What a Nanobody Needs to Hold an Acyl-CoA Thioester Hydrolase

What should a binder place beside an arginine that shares its patch of protein surface with a histidine, an aspartate, a tyrosine and a leucine? That arginine stands out on our target, an acyl-CoA thioester hydrolase from an unclassified member of the Desulfobulbaceae, one of the enzymes that split the thioester bond of acyl-CoA molecules. The binder is a nanobody, a single antibody domain that reaches its target largely through three loops, CDR1, CDR2 and CDR3. Structures and outcomes alike are computed here; no experiment has tested them.

Target sequence: MRTLYVDTDRSQVVYHANYLRYFEFGRAELMRAAAYPYKKIEESGYIYPIIKTELNYYSPLFYDDLMYIHTRPARIEMVKLQFDYLITRADSGEICCTGFTKHCAVNGKHIPVEIDEQTVNLWNEFPRS
Starting nanobody: QVQLQESGGGLVQPGGSLRLSCAASGSIEKYDLLGWYRQAPGKQREQVATINSRGRTNYADSVKGRFTISRDNAKNTVYLQMNSLKPEDTAVYYCNAAGMPEDGKASSSWGQGTQVTVSS

Residues are numbered sequentially along each chain, not by an antibody scheme. The arginine is target Arg72. In the starting model, binder Asp32 (CDR1) forms a salt bridge with it, and binder Met100 (CDR3) lies against Arg72, Asp84, Tyr85 and Thr98. At the far edge, framework residue Gln47 hydrogen-bonds to target Tyr68 and pairs backbone to backbone with Asp91, while binder Ala106 and Ser108 (CDR3) rest on target Ile95. Each mutant below is judged against the parent, the best design so far.

1. Problem: Binder Asn58 (CDR2) sits on target Tyr68, and Met100 sits beside Arg72. What does N58M/M100Q do?
Solution: The mutant is predicted to destabilize the complex severely, so the parent stays. The model finds no dependable placement for it, so new contacts cannot be read. Glutamine is about as long as methionine but polar, which perhaps suits the mixed surface around Tyr85 less well. The two changes cannot be separated.

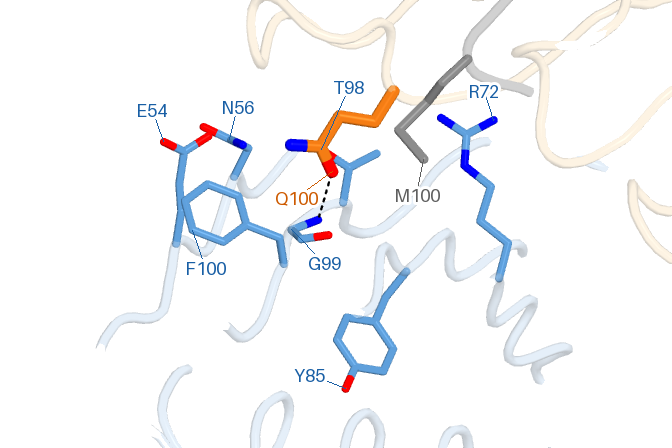
Close-up of M100Q near target Arg72, Tyr85 and Thr98, with the old side chain gray, the new one orange and the target's residues blue. In every panel, a dashed line is a polar contact in that particular model; the description keeps to bonds found in a majority of the models.

2. Problem: Three lightly placed residues change in K30R/A98P/S108G. Lys30 (CDR1) skims target Arg72 and Ser129, Ala98 (CDR3) skims Leu86, Thr88 and Ile95, and Ser108 rests on Ile95. Is so little contact free to vary?
Solution: No, the mutant is expected to hurt badly, and the parent is kept. Its position on the target is no longer settled. Proline stiffens a backbone and glycine loosens one, so CDR3 may lose its shape, though the trial cannot say which change matters.

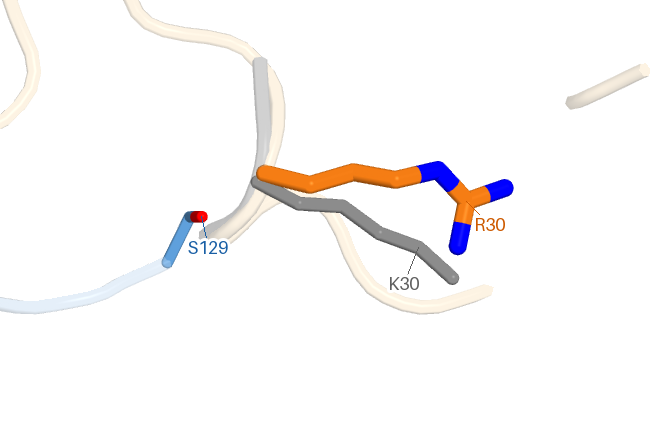
Close-up of K30R near target Ser129, with the mutant laid onto the earlier design's pose.

3. Problem: A98V/S107Y enlarges two CDR3 side chains near target Ile95. Does the added bulk fit?
Solution: It does: the mutant is predicted to stabilize the complex and becomes the parent. Val98 now rests firmly on target Thr88 and Ile95, where alanine made only slight contact. Tyr107 touches Ile95 as lightly as the serine did. A likely reason is the extra apolar surface of valine, but the changes came together.

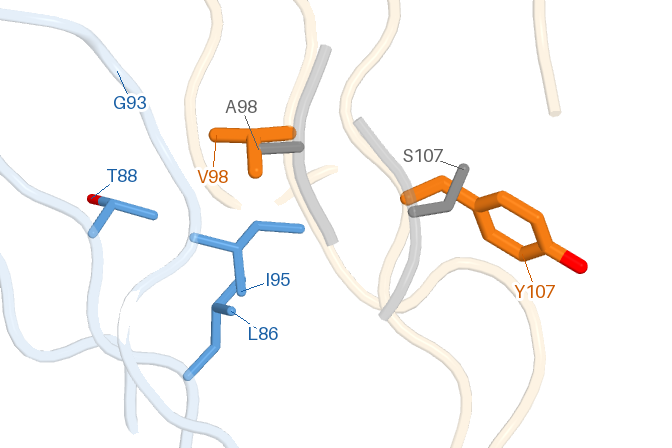
Close-up of A98V and S107Y near target Leu86, Thr88 and Ile95.

4. Problem: T50G/D103G/Y107F trims the binder at three places. Thr50 (CDR2) lightly meets target Tyr68, Asp103 (CDR3) lightly meets Ser129, and Tyr107 lightly meets Ile95. What does the trimming cost?
Solution: A great deal, since the mutant is predicted to destabilize the complex strongly; the parent stands. Both glycines lose their steady contact, while Phe107 still brushes Ile95. Glycine has no side chain and makes loops more flexible, which may contribute, but the lost contacts are too slight to explain so large a drop.

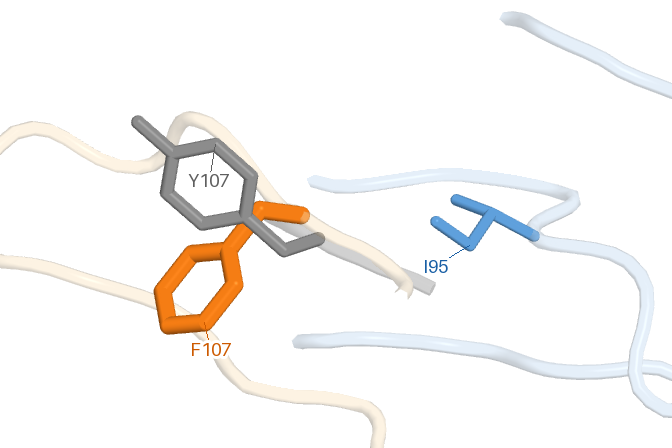
Close-up of Y107F near target Ile95.

5. Problem: Binder Leu33 (CDR1) covers target Tyr68 and His70, and Asn58 covers Tyr68. Can L33F/N58Q strengthen this corner with larger side chains?
Solution: The mutant is expected to hurt, and by a wide margin, so the parent is retained. Yet Phe33 and Gln58 keep the very same partners. The one recorded loss is elsewhere, where Val98 no longer rests on Thr88. These contacts do not account for the size of the fall.

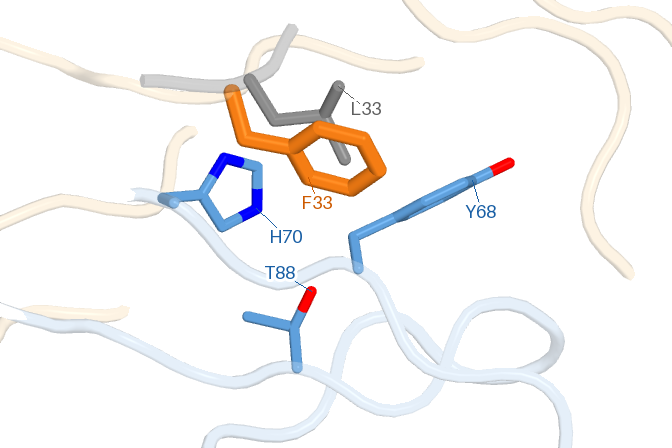
Close-up of L33F near target Tyr68, His70 and Thr88.

6. Problem: In the parent, the backbone of Met100 hydrogen-bonds to target Arg72, and its side chain lies against Arg72 and Asp84. Would M100E/S108I exploit the arginine's charge?
Solution: The mutant is predicted to destabilize the complex heavily, and the parent remains. The model cannot fix how it sits. A glutamate could attract Arg72, but it would also be near the like-charged Asp84, a plausible drawback. Isoleucine at 108 may share the blame.

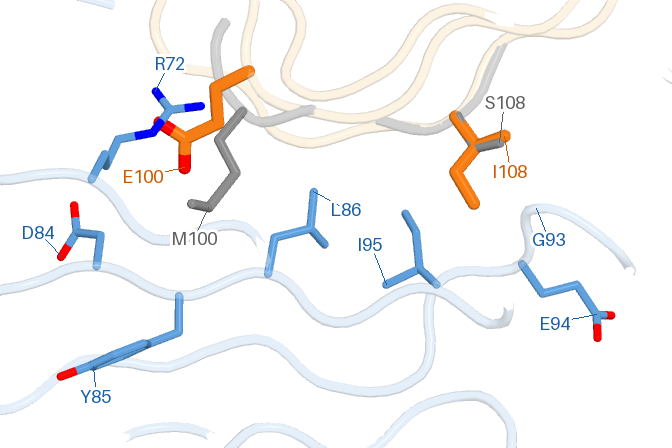
Close-up of M100E and S108I near target Arg72, Asp84 and Ile95, with the mutant laid onto the earlier design's pose.

7. Problem: D32S/P101G/A106P removes the binder's salt bridge to Arg72, takes a proline out of CDR3 and puts another in five positions later. Can that pay?
Solution: Yes, this mutant is predicted to stabilize the complex and is the new parent. Ser32 keeps only His70, but the backbone of Gly101 now hydrogen-bonds to Arg72, and Pro106 rests on Tyr58, Ile95 and Thr98. Met100 also gains Leu86, while Ser108 leaves Ile95. The new CDR3 contacts may outweigh the lost charge pair; no single change earns the credit.

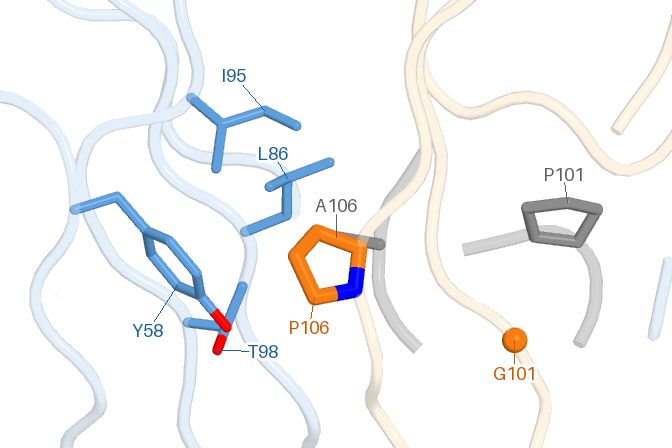
Close-up of A106P and P101G near target Tyr58, Ile95 and Thr98.

8. Problem: S32W puts a large aromatic ring where a small serine touches His70, and N96L alters a CDR3 residue that only skims target Gly93. Does more contact mean a better design?
Solution: The mutant is expected neither to help nor to hurt, so the parent is kept. Trp32 spreads over His70, Arg72, Asp84, Tyr85, Leu86 and Ser129. Meanwhile Leu33 leaves Tyr68, Gln47 no longer rests on Asp91, and Val98 leaves Thr88. The gains and losses may simply cancel.

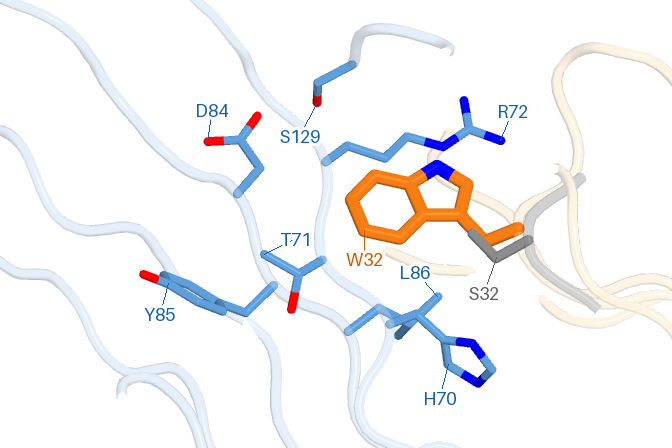
Close-up of S32W near target His70, Arg72, Asp84 and Tyr85.

9. Problem: R54S/M100V/P106I shortens a CDR2 arginine that lightly meets target Leu30 and Thr71, and replaces two well-seated CDR3 residues. Will other apolar side chains serve at 100 and 106?
Solution: The mutant is predicted to destabilize the complex by a large amount, leaving the parent in place. No reliable arrangement emerges. Valine is shorter than methionine and may not reach as far across Tyr85 and Leu86, but three changes are mixed here.

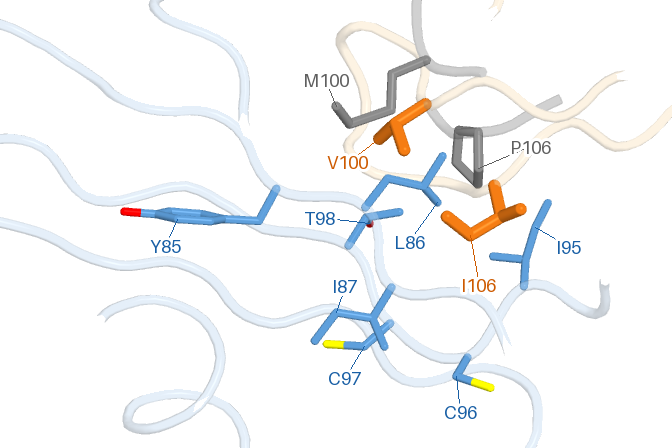
Close-up of M100V and P106I near target Tyr85, Leu86, Ile95 and Thr98, with the mutant laid onto the earlier design's pose.

10. Problem: Binder Gly99 grazes target Leu86, and Tyr107 grazes Ile95. What follows from G99S/Y107R?
Solution: The mutant is expected to hurt greatly, and the parent holds its place. Its pose cannot be trusted. One possible reason is that arginine brings a charge close to the greasy Ile95, though the serine at 99 could matter as much.

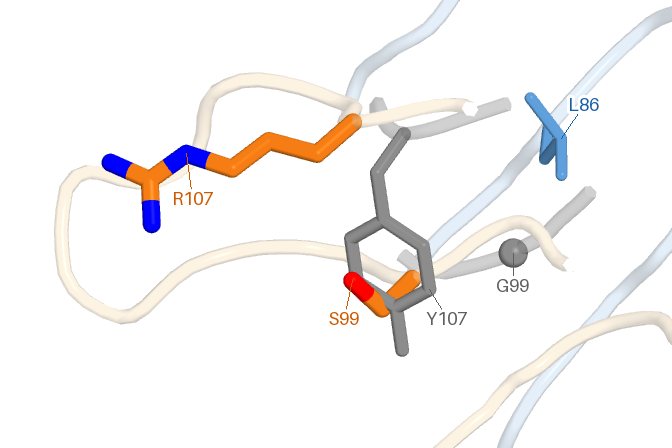
Close-up of G99S and Y107R near target Leu86.

11. Problem: L33Q gives up an apolar side chain over Tyr68 and His70, and G104R adds a long, positive one to CDR3 near Thr98. Does this region accept polarity?
Solution: It appears to: the mutant is predicted to stabilize the complex and becomes the parent. Gln33 hydrogen-bonds to His70 and Thr88. Arg104 forms salt bridges with Glu54 and Asp84, rests on Thr98, Gly99 and Phe100, and hydrogen-bonds to Thr98 through its backbone. Opposite charges offer a natural explanation at 104, but the gain belongs to the pair.

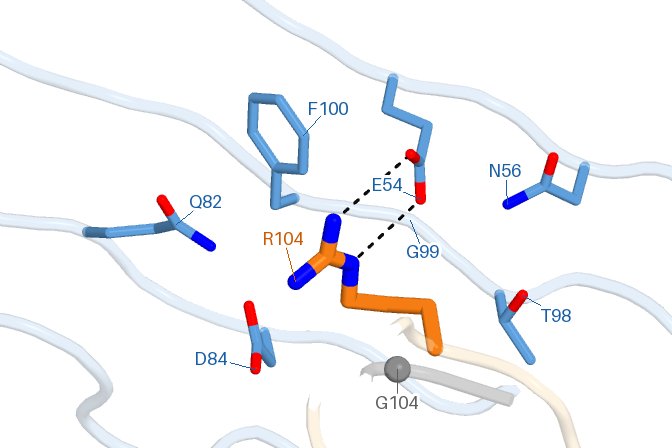
Close-up of G104R near target Glu54, Asp84, Thr98 and Phe100.

12. Problem: The backbone of binder Glu29 (CDR1) hydrogen-bonds to target Ser129. What happens when E29L/M100Y/R104H changes it along with two CDR3 contacts?
Solution: The mutant is predicted to destabilize the complex profoundly, so the parent survives. Tyr100 gains side-chain hydrogen bonds to the backbone of His70 and Thr71, but His104 loses both salt bridges and only skims its neighbors. The bonds from Glu29 to Ser129 and from Gly101 to Arg72 vanish too. Histidine is shorter than arginine and often uncharged, a probable part of the loss.

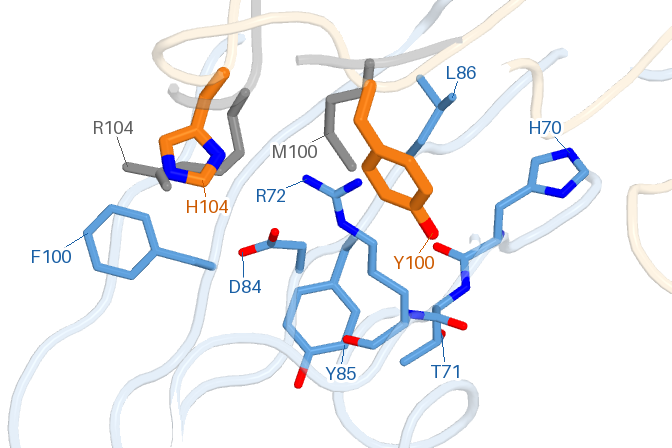
Close-up of M100Y and R104H near target His70, Arg72, Asp84 and Phe100.

13. Problem: T50M enlarges a side chain that just reaches Tyr68, while P106I replaces the proline resting on Tyr58, Ile95 and Thr98. Is apolar character enough at 106?
Solution: This mutant is expected to hurt severely, and the parent is unchanged. Once more the binder has no well-defined seat. Isoleucine is apolar but lacks proline's rigidity, which may matter to the loop; Met50 remains an equally open suspect.

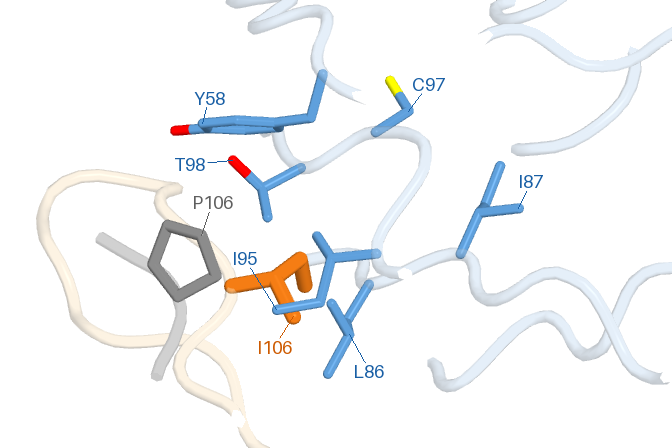
Close-up of P106I near target Tyr58, Ile95 and Thr98, with the mutant laid onto the earlier design's pose.

14. Problem: S53N offers target Ser129 a larger polar partner from CDR2, and M100F offers Arg72 an aromatic ring. Do they help?
Solution: They do not; the mutant is predicted to destabilize the complex, clearly though less drastically than many others, and the parent stays. Asn53 does hydrogen-bond to Ser129, and Phe100 covers His70, Thr71, Arg72, Asp84, Tyr85 and Leu86. But the backbone bonds to Arg72 from positions 100 and 101 disappear, as does that from Glu29 to Ser129. Those losses may outweigh the broader contact.

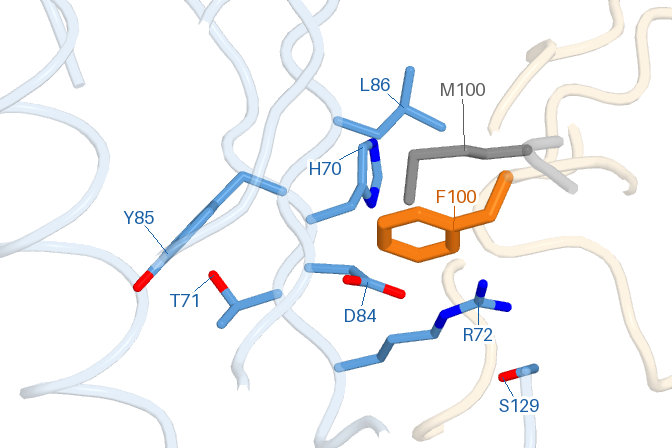
Close-up of M100F near target His70, Arg72, Tyr85 and Leu86.

15. Problem: E29F/Q33L makes two CDR1 positions apolar. Can leucine return to 33 in the present parent?
Solution: The mutant is expected to hurt very much, so the parent is kept. Leu33 regains Tyr68 but loses the hydrogen bonds to His70 and Thr88, and Phe29 has no lasting contact in place of the bond to Ser129. Val98 also leaves Leu86 and Ile95. Leucine cannot replace glutamine's side-chain hydrogen bonds, a likely part of the cost.

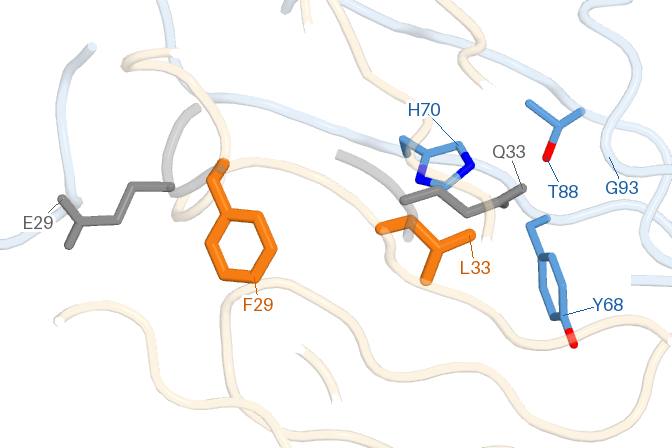
Close-up of Q33L and E29F near target Tyr68, His70 and Thr88.

The best design is therefore the mutant from trial 11, which differs from the start by D32S/L33Q/A98V/P101G/G104R/A106P/S107Y and is predicted to bind far better.

Final nanobody: QVQLQESGGGLVQPGGSLRLSCAASGSIEKYSQLGWYRQAPGKQREQVATINSRGRTNYADSVKGRFTISRDNAKNTVYLQMNSLKPEDTAVYYCNAVGMGEDRKPYSSWGQGTQVTVSS

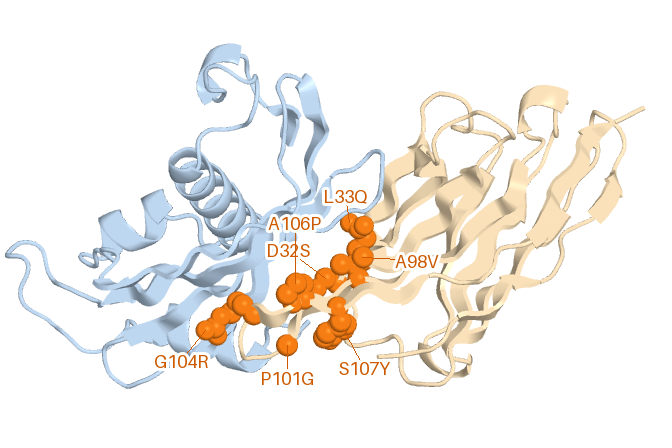
The whole final complex, with the target pale blue, the binder pale orange and the side chains that differ from the start shown as orange spheres.

What, then, does this target want from a binder? The predictions favor methionine at 100, lying over Asp84, Tyr85, Leu86 and Thr98 while its backbone holds Arg72. Glutamine, glutamate, valine, tyrosine and phenylalanine all appear in losing mutants there, though never alone. They favor a long, positive side chain at 104, facing Glu54 and Asp84, and a hydrogen-bonding one at 33, near His70 and Thr88. Around Ile95 they favor compact apolar residues, valine at 98 and proline at 106; isoleucine at 106 fails twice, each time in company. Position 32 seems more tolerant, since the salt bridge to Arg72 can go, and a broad tryptophan brings no predicted gain. Gln47, never changed, anchors the Tyr68 and Asp91 edge throughout. The predictions advise against disturbing Glu29, Thr50 or Asn58, whose changes appear only in losing mutants, and against counting contacts as proof of a better fit. Because every trial combined changes, these remain leads to be tested one at a time.